# An antibody Fv meets a helix-turn-helix regulator

The binder covers a mostly helical surface on a helix-turn-helix transcriptional regulator from Bacteroidota. The heavy chain (HC) lies along a helix bearing aspartates, polar side chains and a leucine, while the light chain (LC) faces a neighbouring stretch with prominent arginines. All structures and binding outcomes here are computed, not measured.

Target sequence: MNDKAYTKWEEMSDKSLLDTIGDFIQSHRLTQNKTQNQVAKDAGISRSTLSLLERGEKVRIDSLIQVLRVLHLLYIMDVFKIQQEISPIEYAKIKKKQRKQASHPKSKNNKKTDVEW

Starting Fv: VH: DVQLQESGPSLVKPSQTLSLTCSVTGDSISIGFISWIRKFPGNRLEYMGYVTLLGVTGYNPSLKSRISITRDTSKNQYYLDLNSVTTEDTATYYCANTLRGYWGQGTLVTVSA VL: DIVLTQSPATLSVTPGNSVSLSCRASQSVGTALHWYQQKSHESPRLLIKAASTLDSGIPSRFSGSGSGTDFTLSINSVETEDFGMYFCQQDDGDLYTFGGGTKLEIK

Folding the sequences together gives this model.
Amino acid sequence: MNDKAYTKWEEMSDKSLLDTIGDFIQSHRLTQNKTQNQVAKDAGISRSTLSLLERGEKVRIDSLIQVLRVLHLLYIMDVFKIQQEISPIEYAKIKKKQRKQASHPKSKNNKKTDVEW
Amino acid sequence: DVQLQESGPSLVKPSQTLSLTCSVTGDSISIGFISWIRKFPGNRLEYMGYVTLLGVTGYNPSLKSRISITRDTSKNQYYLDLNSVTTEDTATYYCANTLRGYWGQGTLVTVSA
Amino acid sequence: DIVLTQSPATLSVTPGNSVSLSCRASQSVGTALHWYQQKSHESPRLLIKAASTLDSGIPSRFSGSGSGTDFTLSINSVETEDFGMYFCQQDDGDLYTFGGGTKLEIK
């Protein structure tokens, strides 16, 4: 983990962090040549909500999720996955099955939760 | 804290290119959307254009044949070029992040023979 | 282009009184209407964003209202530091535009 990068985020105010998120959303929207009206309509939120989001104002988190979906940015949800560790007992059971029949992937606990596009 | 400051010539001759620099200091990584705005004599404000974090530009259609907005991310500087100026381009020029309310102090540029 | 028409052009007021400034858009901008103050020899200062949201550090005597085409900036109990120019600005479309301004001056 990069200590310098981690320390930088922790030094920022909540407003600055919200501004960062807003800048990210706006930049991707403009890169995709979409208006606020188009994105808001497709996201099922008001245009004023999208405007406030891009300006670093407080919005509901589900509004952020819908905008990320419309802009095809849900890949950032990968950072929210909690990695499950296989207990020693479960690991032994998996290896025992693999010796008897090696036909399946080693783990399904890390299955994708994203919606297919 | 973020500070924006415009720099460049205060006098430009007609038909030349007006070139201005906006220097951003402070927490600059969070201020990637930079706009250029000018204020004419008589207090009319005109939005000239922008450049985003990803390098996408948008220009006022009335200026689109003459304007170029660029950036140098290594220097945290943003540039305005306005070609073929006339006396009607005399104005105070601002760089700004209008979404977050950060503005430079402005620089007066006079276009005169 | 979305034309923003501000009225009145000049508004004279005695400190302590309240005022309202009008901004009309030539077509609906939803709530994508923002208000700026500009005093002599200063840069514009953002007051209100998204029609009604007060920017950080702006006194609560300022408020904004409206949506669509009709917007109002209100100043309750005007103070001497409030005199200057007020501009509305829209960012609904790809081209941002400003209104012509209202000059707030001492009566």

Numbering runs sequentially along each chain, not by an antibody scheme. Binder residues carry HC or LC, and unprefixed residues belong to the target. Each mutant is built on, and compared with, the best design so far: the template.

## Mutant 1

Q: Any binding penalty from LC K49R + LC D94S?

A: Yes, a penalty is predicted. LC K49, a framework residue, forms a salt bridge with E57 and rests against R55, though it also sits near the like-charged K15. LC D94, in CDR-L3, has no steady partner. Arginine keeps the charge in a bulkier shape, but the mutant cannot be placed reliably on the target, so the cause stays open. The template stands.

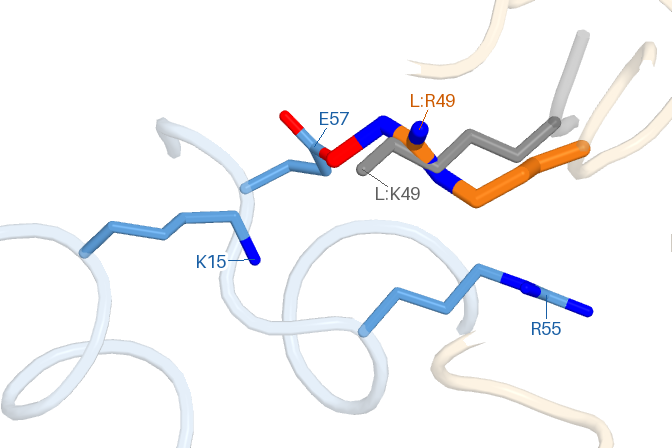
LC K49R, with the old side chain in gray, the new one in orange, and target K15, R55 and E57 in blue. Throughout, dashed lines are the polar contacts of just the one model drawn; some don't hold up in repeat predictions, and the text doesn't count them.

## Mutant 2

Q: Would HC I31V + HC T98S strengthen the binder's grip?

A: No, the modelled grip weakens, and neither is kept. HC I31 in CDR-H1 only grazes D23, as HC T98 in CDR-H3 does R55. Each substitution removes a methyl group, which might have supported its loop. The mutant's position is uncertain, and such faint contacts do not explain the loss.

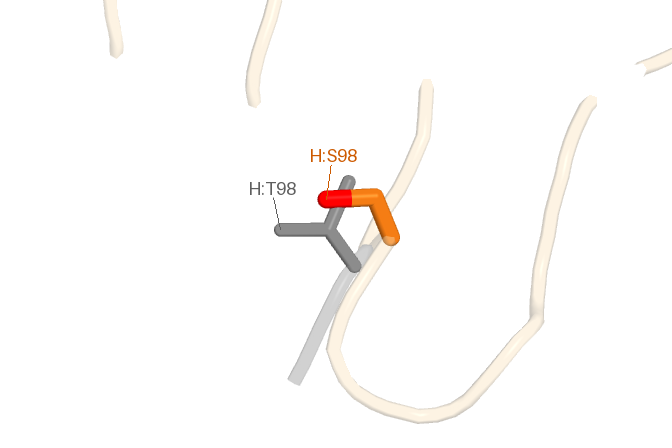
HC T98S, with no target residue close enough to draw.

## Mutant 3

Q: Is the HC Y50P + HC L53I + HC L54I mutant going to bind worse?

A: Yes, it is predicted to bind worse, so the template stays. These CDR-H2 residues line the target helix: HC Y50 against L30, HC L53 against D23, and HC L54 against S27 and H28. Proline removes an aromatic ring and constrains the backbone, while isoleucine branches closer to the backbone than leucine. Any of these could disturb the fit, but no trustworthy complex emerges.

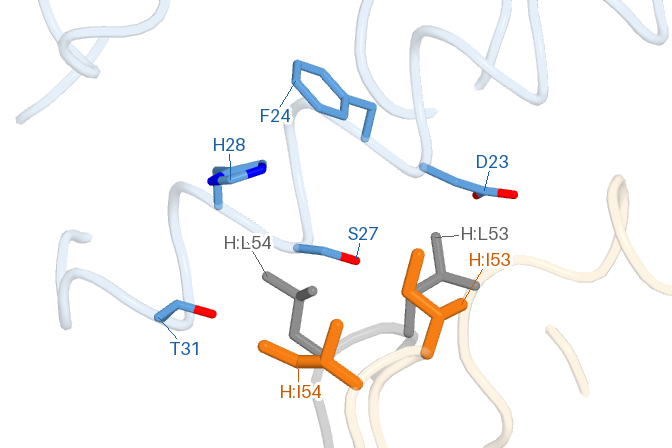
HC L53I + HC L54I laid onto the template's pose, near target D23, S27 and H28.

## Mutant 4

Q: What would you expect from HC L54M + LC H34L?

A: Expect weaker binding, likely. LC H34 in CDR-L1 lies against R55 and hydrogen-bonds to it, which a leucine side chain cannot do. Methionine brings a more flexible chain to S27 and H28. With the mutant's placement unresolved, neither substitution can be singled out, and both are dropped.

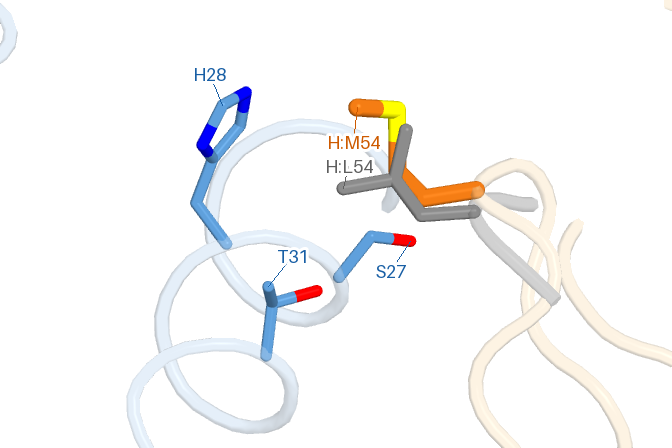
HC L54M beside target S27, H28 and T31.

## Mutant 5

Q: Does HC D27Q + HC F33W weaken the interaction?

A: Yes, the computed interaction weakens. In CDR-H1, HC D27 brushes M12 and HC F33 leans on Q26. Tryptophan may be too large for that spot, though this is a guess without a dependable model of the complex. The starting design remains the template.

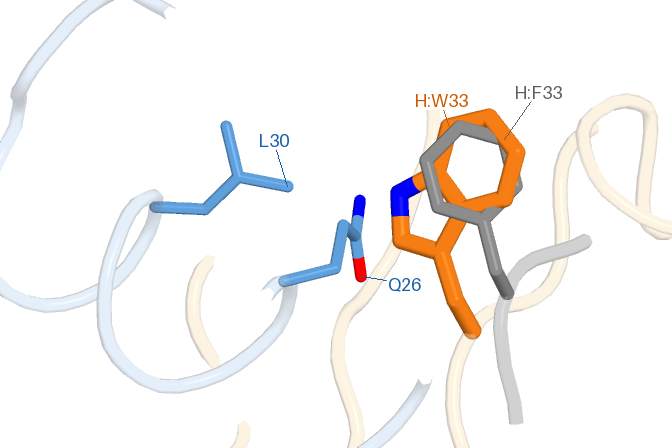
HC F33W beside target Q26 and L30.

## Mutant 6

Q: Any binding penalty from HC F33L + HC V56T + HC L99K?

A: None; the prediction is a bonus. The smaller HC L33 still meets Q26. In CDR-H2, HC T56 keeps valine's shape and its contact with T31, adding a hydrogen bond. In CDR-H3, HC K99 retains the backbone hydrogen bond to R55 and gains a salt bridge with D23, plus hydrogen bonds to Q26 and the E54 backbone.

Elsewhere, HC I29 settles against M12 and HC T52 against L30, while the light chain loses some contact with R47. Matching polar groups to a polar surface plausibly helps, though no one substitution can take the credit. All three enter the template.

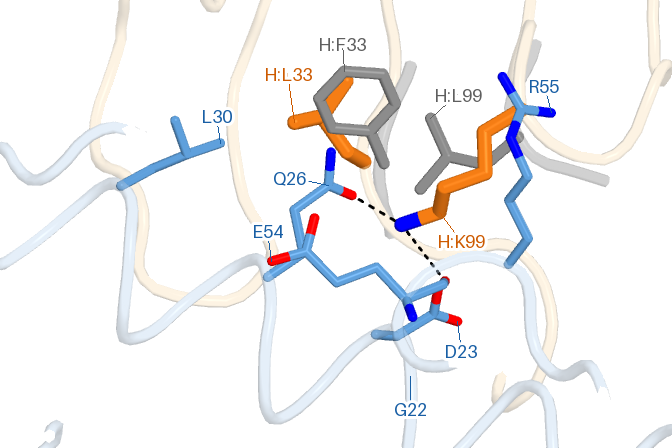
HC L99K + HC F33L among target D23, Q26, E54 and R55.

## Mutant 7

Q: Would HC L54F + LC V29T strengthen the grip?

A: No, predicted binding stays roughly where it was. HC F54 still covers S27 and H28, exchanging contact with T31 for F24. LC T29 skims R47, as the valine did. This looks like an even trade, and the template is unchanged.

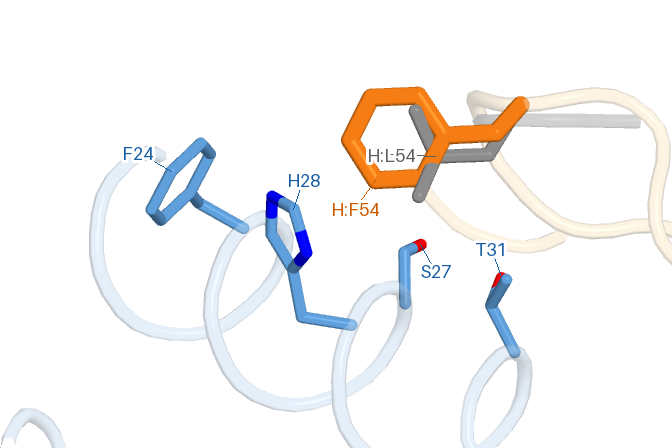
HC L54F with target F24, S27, H28 and T31.

## Mutant 8

Q: Is the HC L53S + LC T31D mutant going to bind worse?

A: No, better, by prediction. LC T31 in CDR-L1 hardly reaches R47 and S48, whereas aspartate forms a salt bridge with the first and a hydrogen bond with the second. HC S53 gives up leucine's packing against D23. Pairing an acid with the arginine seems the likelier source of the gain, though it is not tested alone. Both substitutions carry forward.

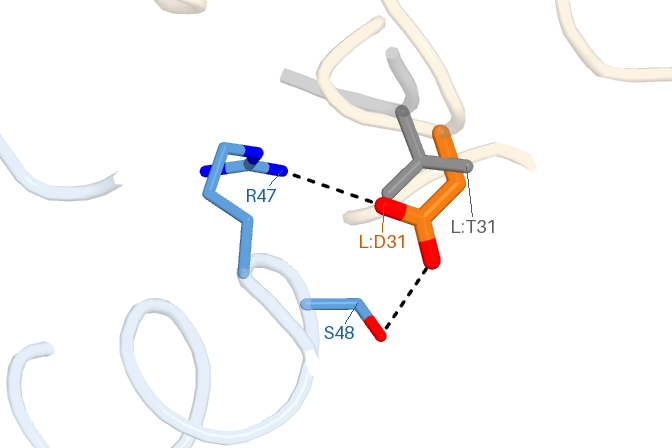
LC T31D with target R47 and S48.

## Mutant 9

Q: What would you expect from LC G30E + LC D92Y?

A: Expect much stronger binding, probably. LC G30 has no steady contact, but glutamate there reaches R47 for another salt bridge. In CDR-L3, LC D92 by now only grazes N37 and R47. Tyrosine hydrogen-bonds to N37 and lies against R47.

An arginine offers both a positive charge and a flat face, so surrounding it with acids and an aromatic ring may explain the large gain. The pair joins the template.

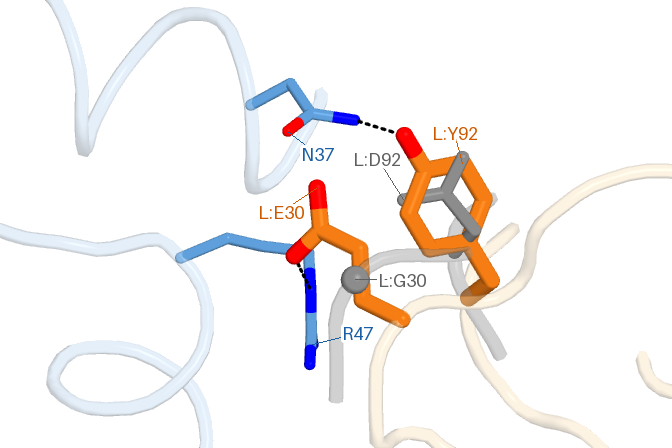
LC G30E + LC D92Y with target N37 and R47.

## Mutant 10

Q: Does HC K99P + LC D31T + LC L95I weaken the interaction?

A: Yes, the modelled interaction weakens sharply. Returning LC D31 to threonine forfeits the R47 salt bridge and S48 hydrogen bond. HC P99 keeps the backbone bond to R55 but leaves Q26, and may strain its loop. LC position 95 has no steady contact either way. The first two changes are plausible causes, and none is kept.

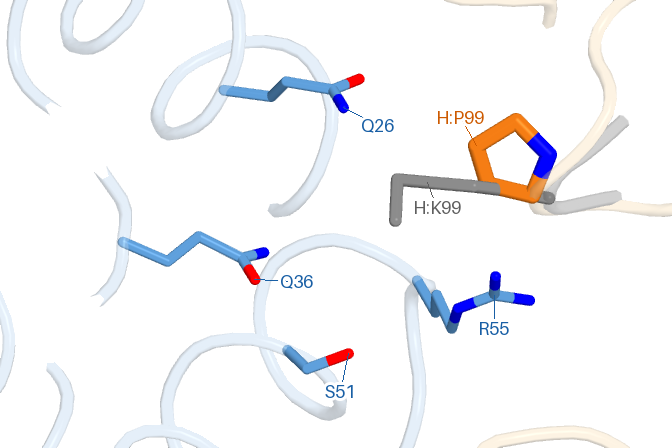
HC K99P with target Q26, Q36, S51 and R55.

## Mutant 11

Q: Any binding penalty from HC S53Q + HC T56D?

A: Yes, a predicted penalty. In the current template HC S53 hydrogen-bonds to D23, a link the longer glutamine misses. HC D56 preserves the contacts with T31 but brings a charge near the hydrophobic L30, which could be costly. Farther off, a salt bridge that the template has acquired between LC D94 and R29 disappears, while HC K99 recovers a lapsed one with D23. The template stands.

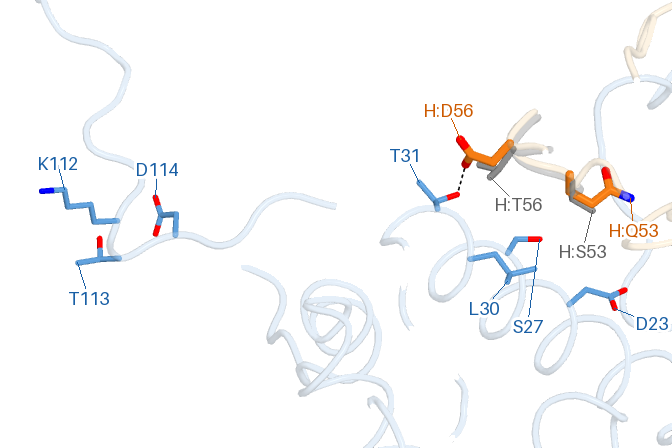
HC S53Q + HC T56D near target D23, S27, L30 and T31.

## Mutant 12

Q: Would HC R100A + LC D31G + LC L95V strengthen the grip?

A: No, the computed grip is far weaker. HC R100 in CDR-H3 rests on D19 and hydrogen-bonds to its backbone, and alanine does neither. LC G31 abandons R47 and S48, and the salt bridges from LC E30 and LC D94 go too. LC position 95 stays out of contact. Stripping polar anchors from both chains probably explains the drop, and the mutant is discarded.

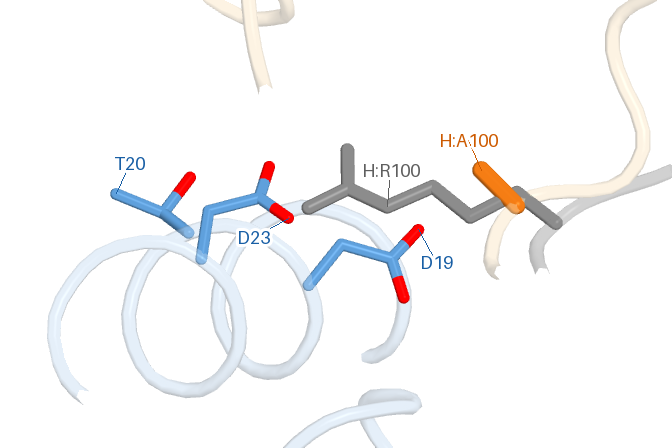
HC R100A with target D19, T20 and D23.

## Mutant 13

Q: Is the HC Y50L + HC T52I mutant going to bind worse?

A: Yes, far worse in the prediction. HC Y50 and HC T52 both press against L30. Afterwards, HC L50 has no steady contact and HC I52 meets only S27. Uncovering the target's leucine is a likely cause, which suggests that hydrophobic side chains need the reach and shape to fit it. The template holds.

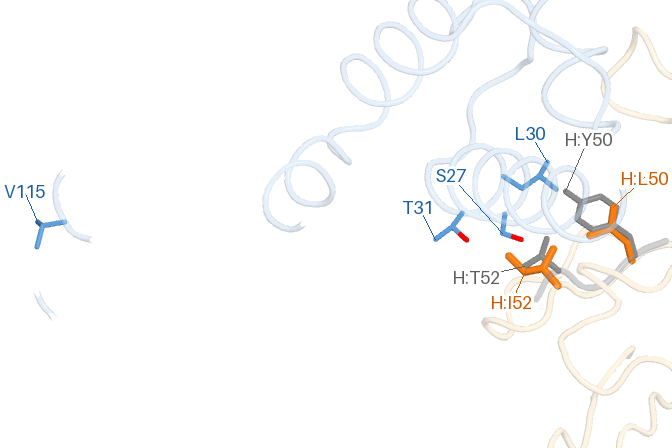
HC Y50L + HC T52I near target S27, L30 and T31.

## Mutant 14

Q: What would you expect from HC L54F + LC D31N + LC H34K?

A: Expect roughly unchanged binding. HC F54 keeps S27 and H28 covered. LC N31 loses S48 and the salt bridge but still hydrogen-bonds to R47, so a neutral polar partner may suffice there. LC K34 lets go of R55, while HC K99 regains bonds to D23, Q26 and E54, perhaps compensating. Nothing carries forward.

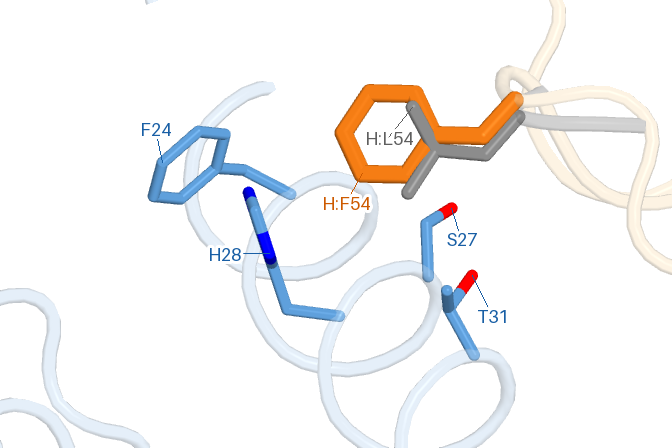
HC L54F beside target F24, S27, H28 and T31.

## Mutant 15

Q: Does HC T57N + HC K99S weaken the interaction?

A: No, the predicted interaction is essentially unaffected. HC position 57 has no steady contact in either form. HC S99 still touches R55, but loses the backbone bond to it and the contact with Q26. LC H34 also parts from R55. Removing lysine's positive charge from beside that arginine may offset these losses. The template stays.

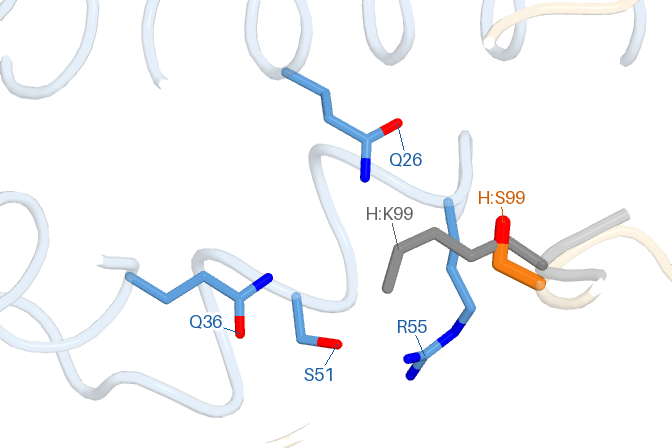
HC K99S with target Q26, Q36, S51 and R55.

## Mutant 16

Q: Any binding penalty from HC L54F + LC G93P?

A: Yes, the model shows a penalty, and both are dropped. The contacts offer no explanation: HC F54 still meets S27 and H28, and LC position 93 stays clear of the target. Since HC L54F also appears in two neutral mutants, suspicion falls on proline, which may restrict a CDR-L3 backbone that glycine leaves flexible.

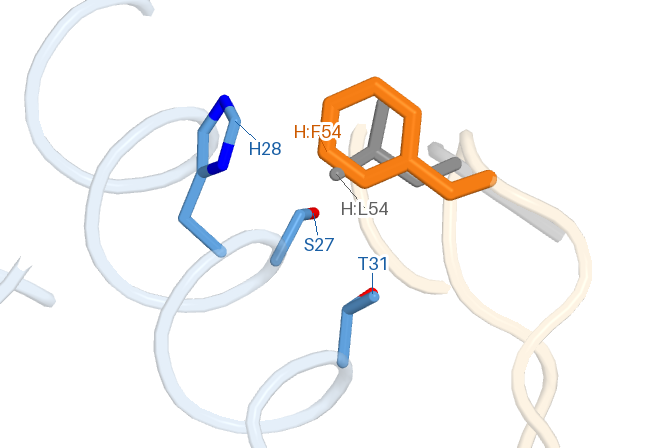
HC L54F with target S27, H28 and T31.

## Mutant 17

Q: Would HC D27Q + HC S53D strengthen the grip?

A: No, computed binding stays about level. HC Q27 loses the template's salt bridge with K8, and HC D53 loses the hydrogen bond to D23. Meanwhile HC R100 picks up a salt bridge with D23. Either that compensates or the lost links contribute little. The template is unchanged.

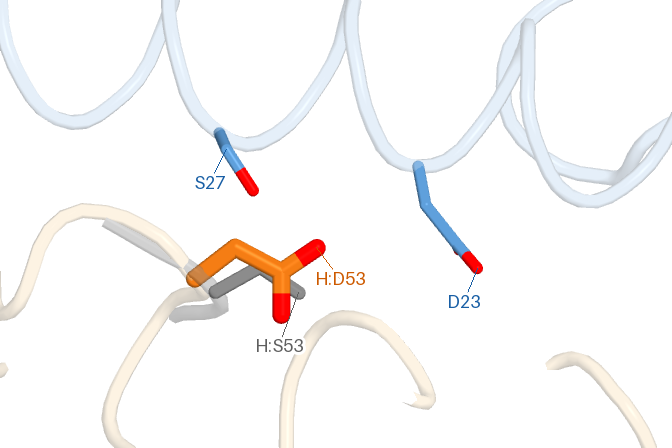
HC S53D with target D23 and S27.

## Mutant 18

Q: Is the HC S28N + LC A32S mutant going to bind worse?

A: No, it is predicted to bind about equally. HC N28 gives up only a glancing contact with K8. The new hydroxyl of LC S32 hydrogen-bonds to R47 and S51, but HC L33 leaves Q26 and HC S53 loses its bond to D23. Added hydrogen bonds need not pay off, since polar groups must shed water to form them. Neither substitution is kept.

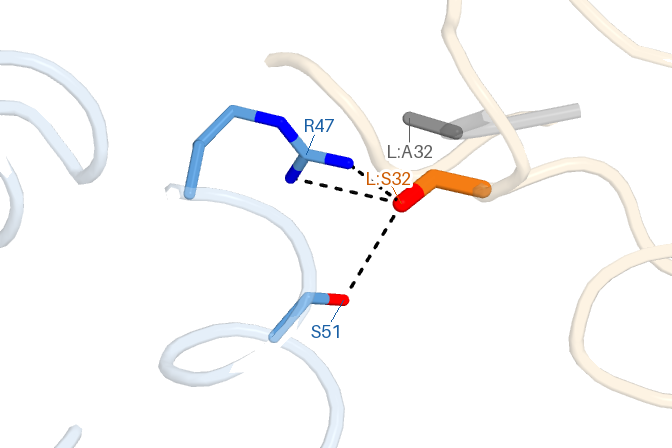
LC A32S with target R47 and S51.

## What this target wants

The best design is mutant 9, which is predicted to bind far better than the start and has a confidently modelled interface. It carries HC F33L + HC L53S + HC V56T + HC L99K and LC G30E + LC T31D + LC D92Y.

Final Fv: VH: DVQLQESGPSLVKPSQTLSLTCSVTGDSISIGLISWIRKFPGNRLEYMGYVTSLGTTGYNPSLKSRISITRDTSKNQYYLDLNSVTTEDTATYYCANTKRGYWGQGTLVTVSA VL: DIVLTQSPATLSVTPGNSVSLSCRASQSVEDALHWYQQKSHESPRLLIKAASTLDSGIPSRFSGSGSGTDFTLSINSVETEDFGMYFCQQDYGDLYTFGGGTKLEIK

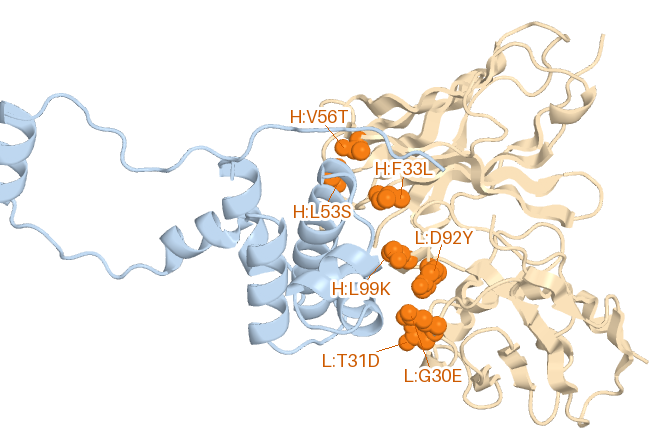
The final complex, with the target in pale blue, the binder in pale orange, and side chains that differ from the start as orange spheres.

On the light chain, the predictions favor surrounding R47 with acids at LC positions 30 and 31 and a tyrosine at LC 92 that also reaches N37. Asparagine appears tolerable at LC 31. LC D91, LC D94 and LC K49 supply opposite charges for R55, R29 and E57, respectively.

On the heavy chain, they favor covering L30 with HC Y50 and HC T52, and keeping HC R100 against D19. Leucine or phenylalanine suits HC 54, and the best design has small hydroxyl side chains at HC 53 and HC 56. HC 99 appears to accept lysine or serine.

The predictions argue against uncovering L30, cutting back the side chains that reach R47 and D19, and putting proline into these binding loops. Because the substitutions come in groups, each single-position preference remains an inference.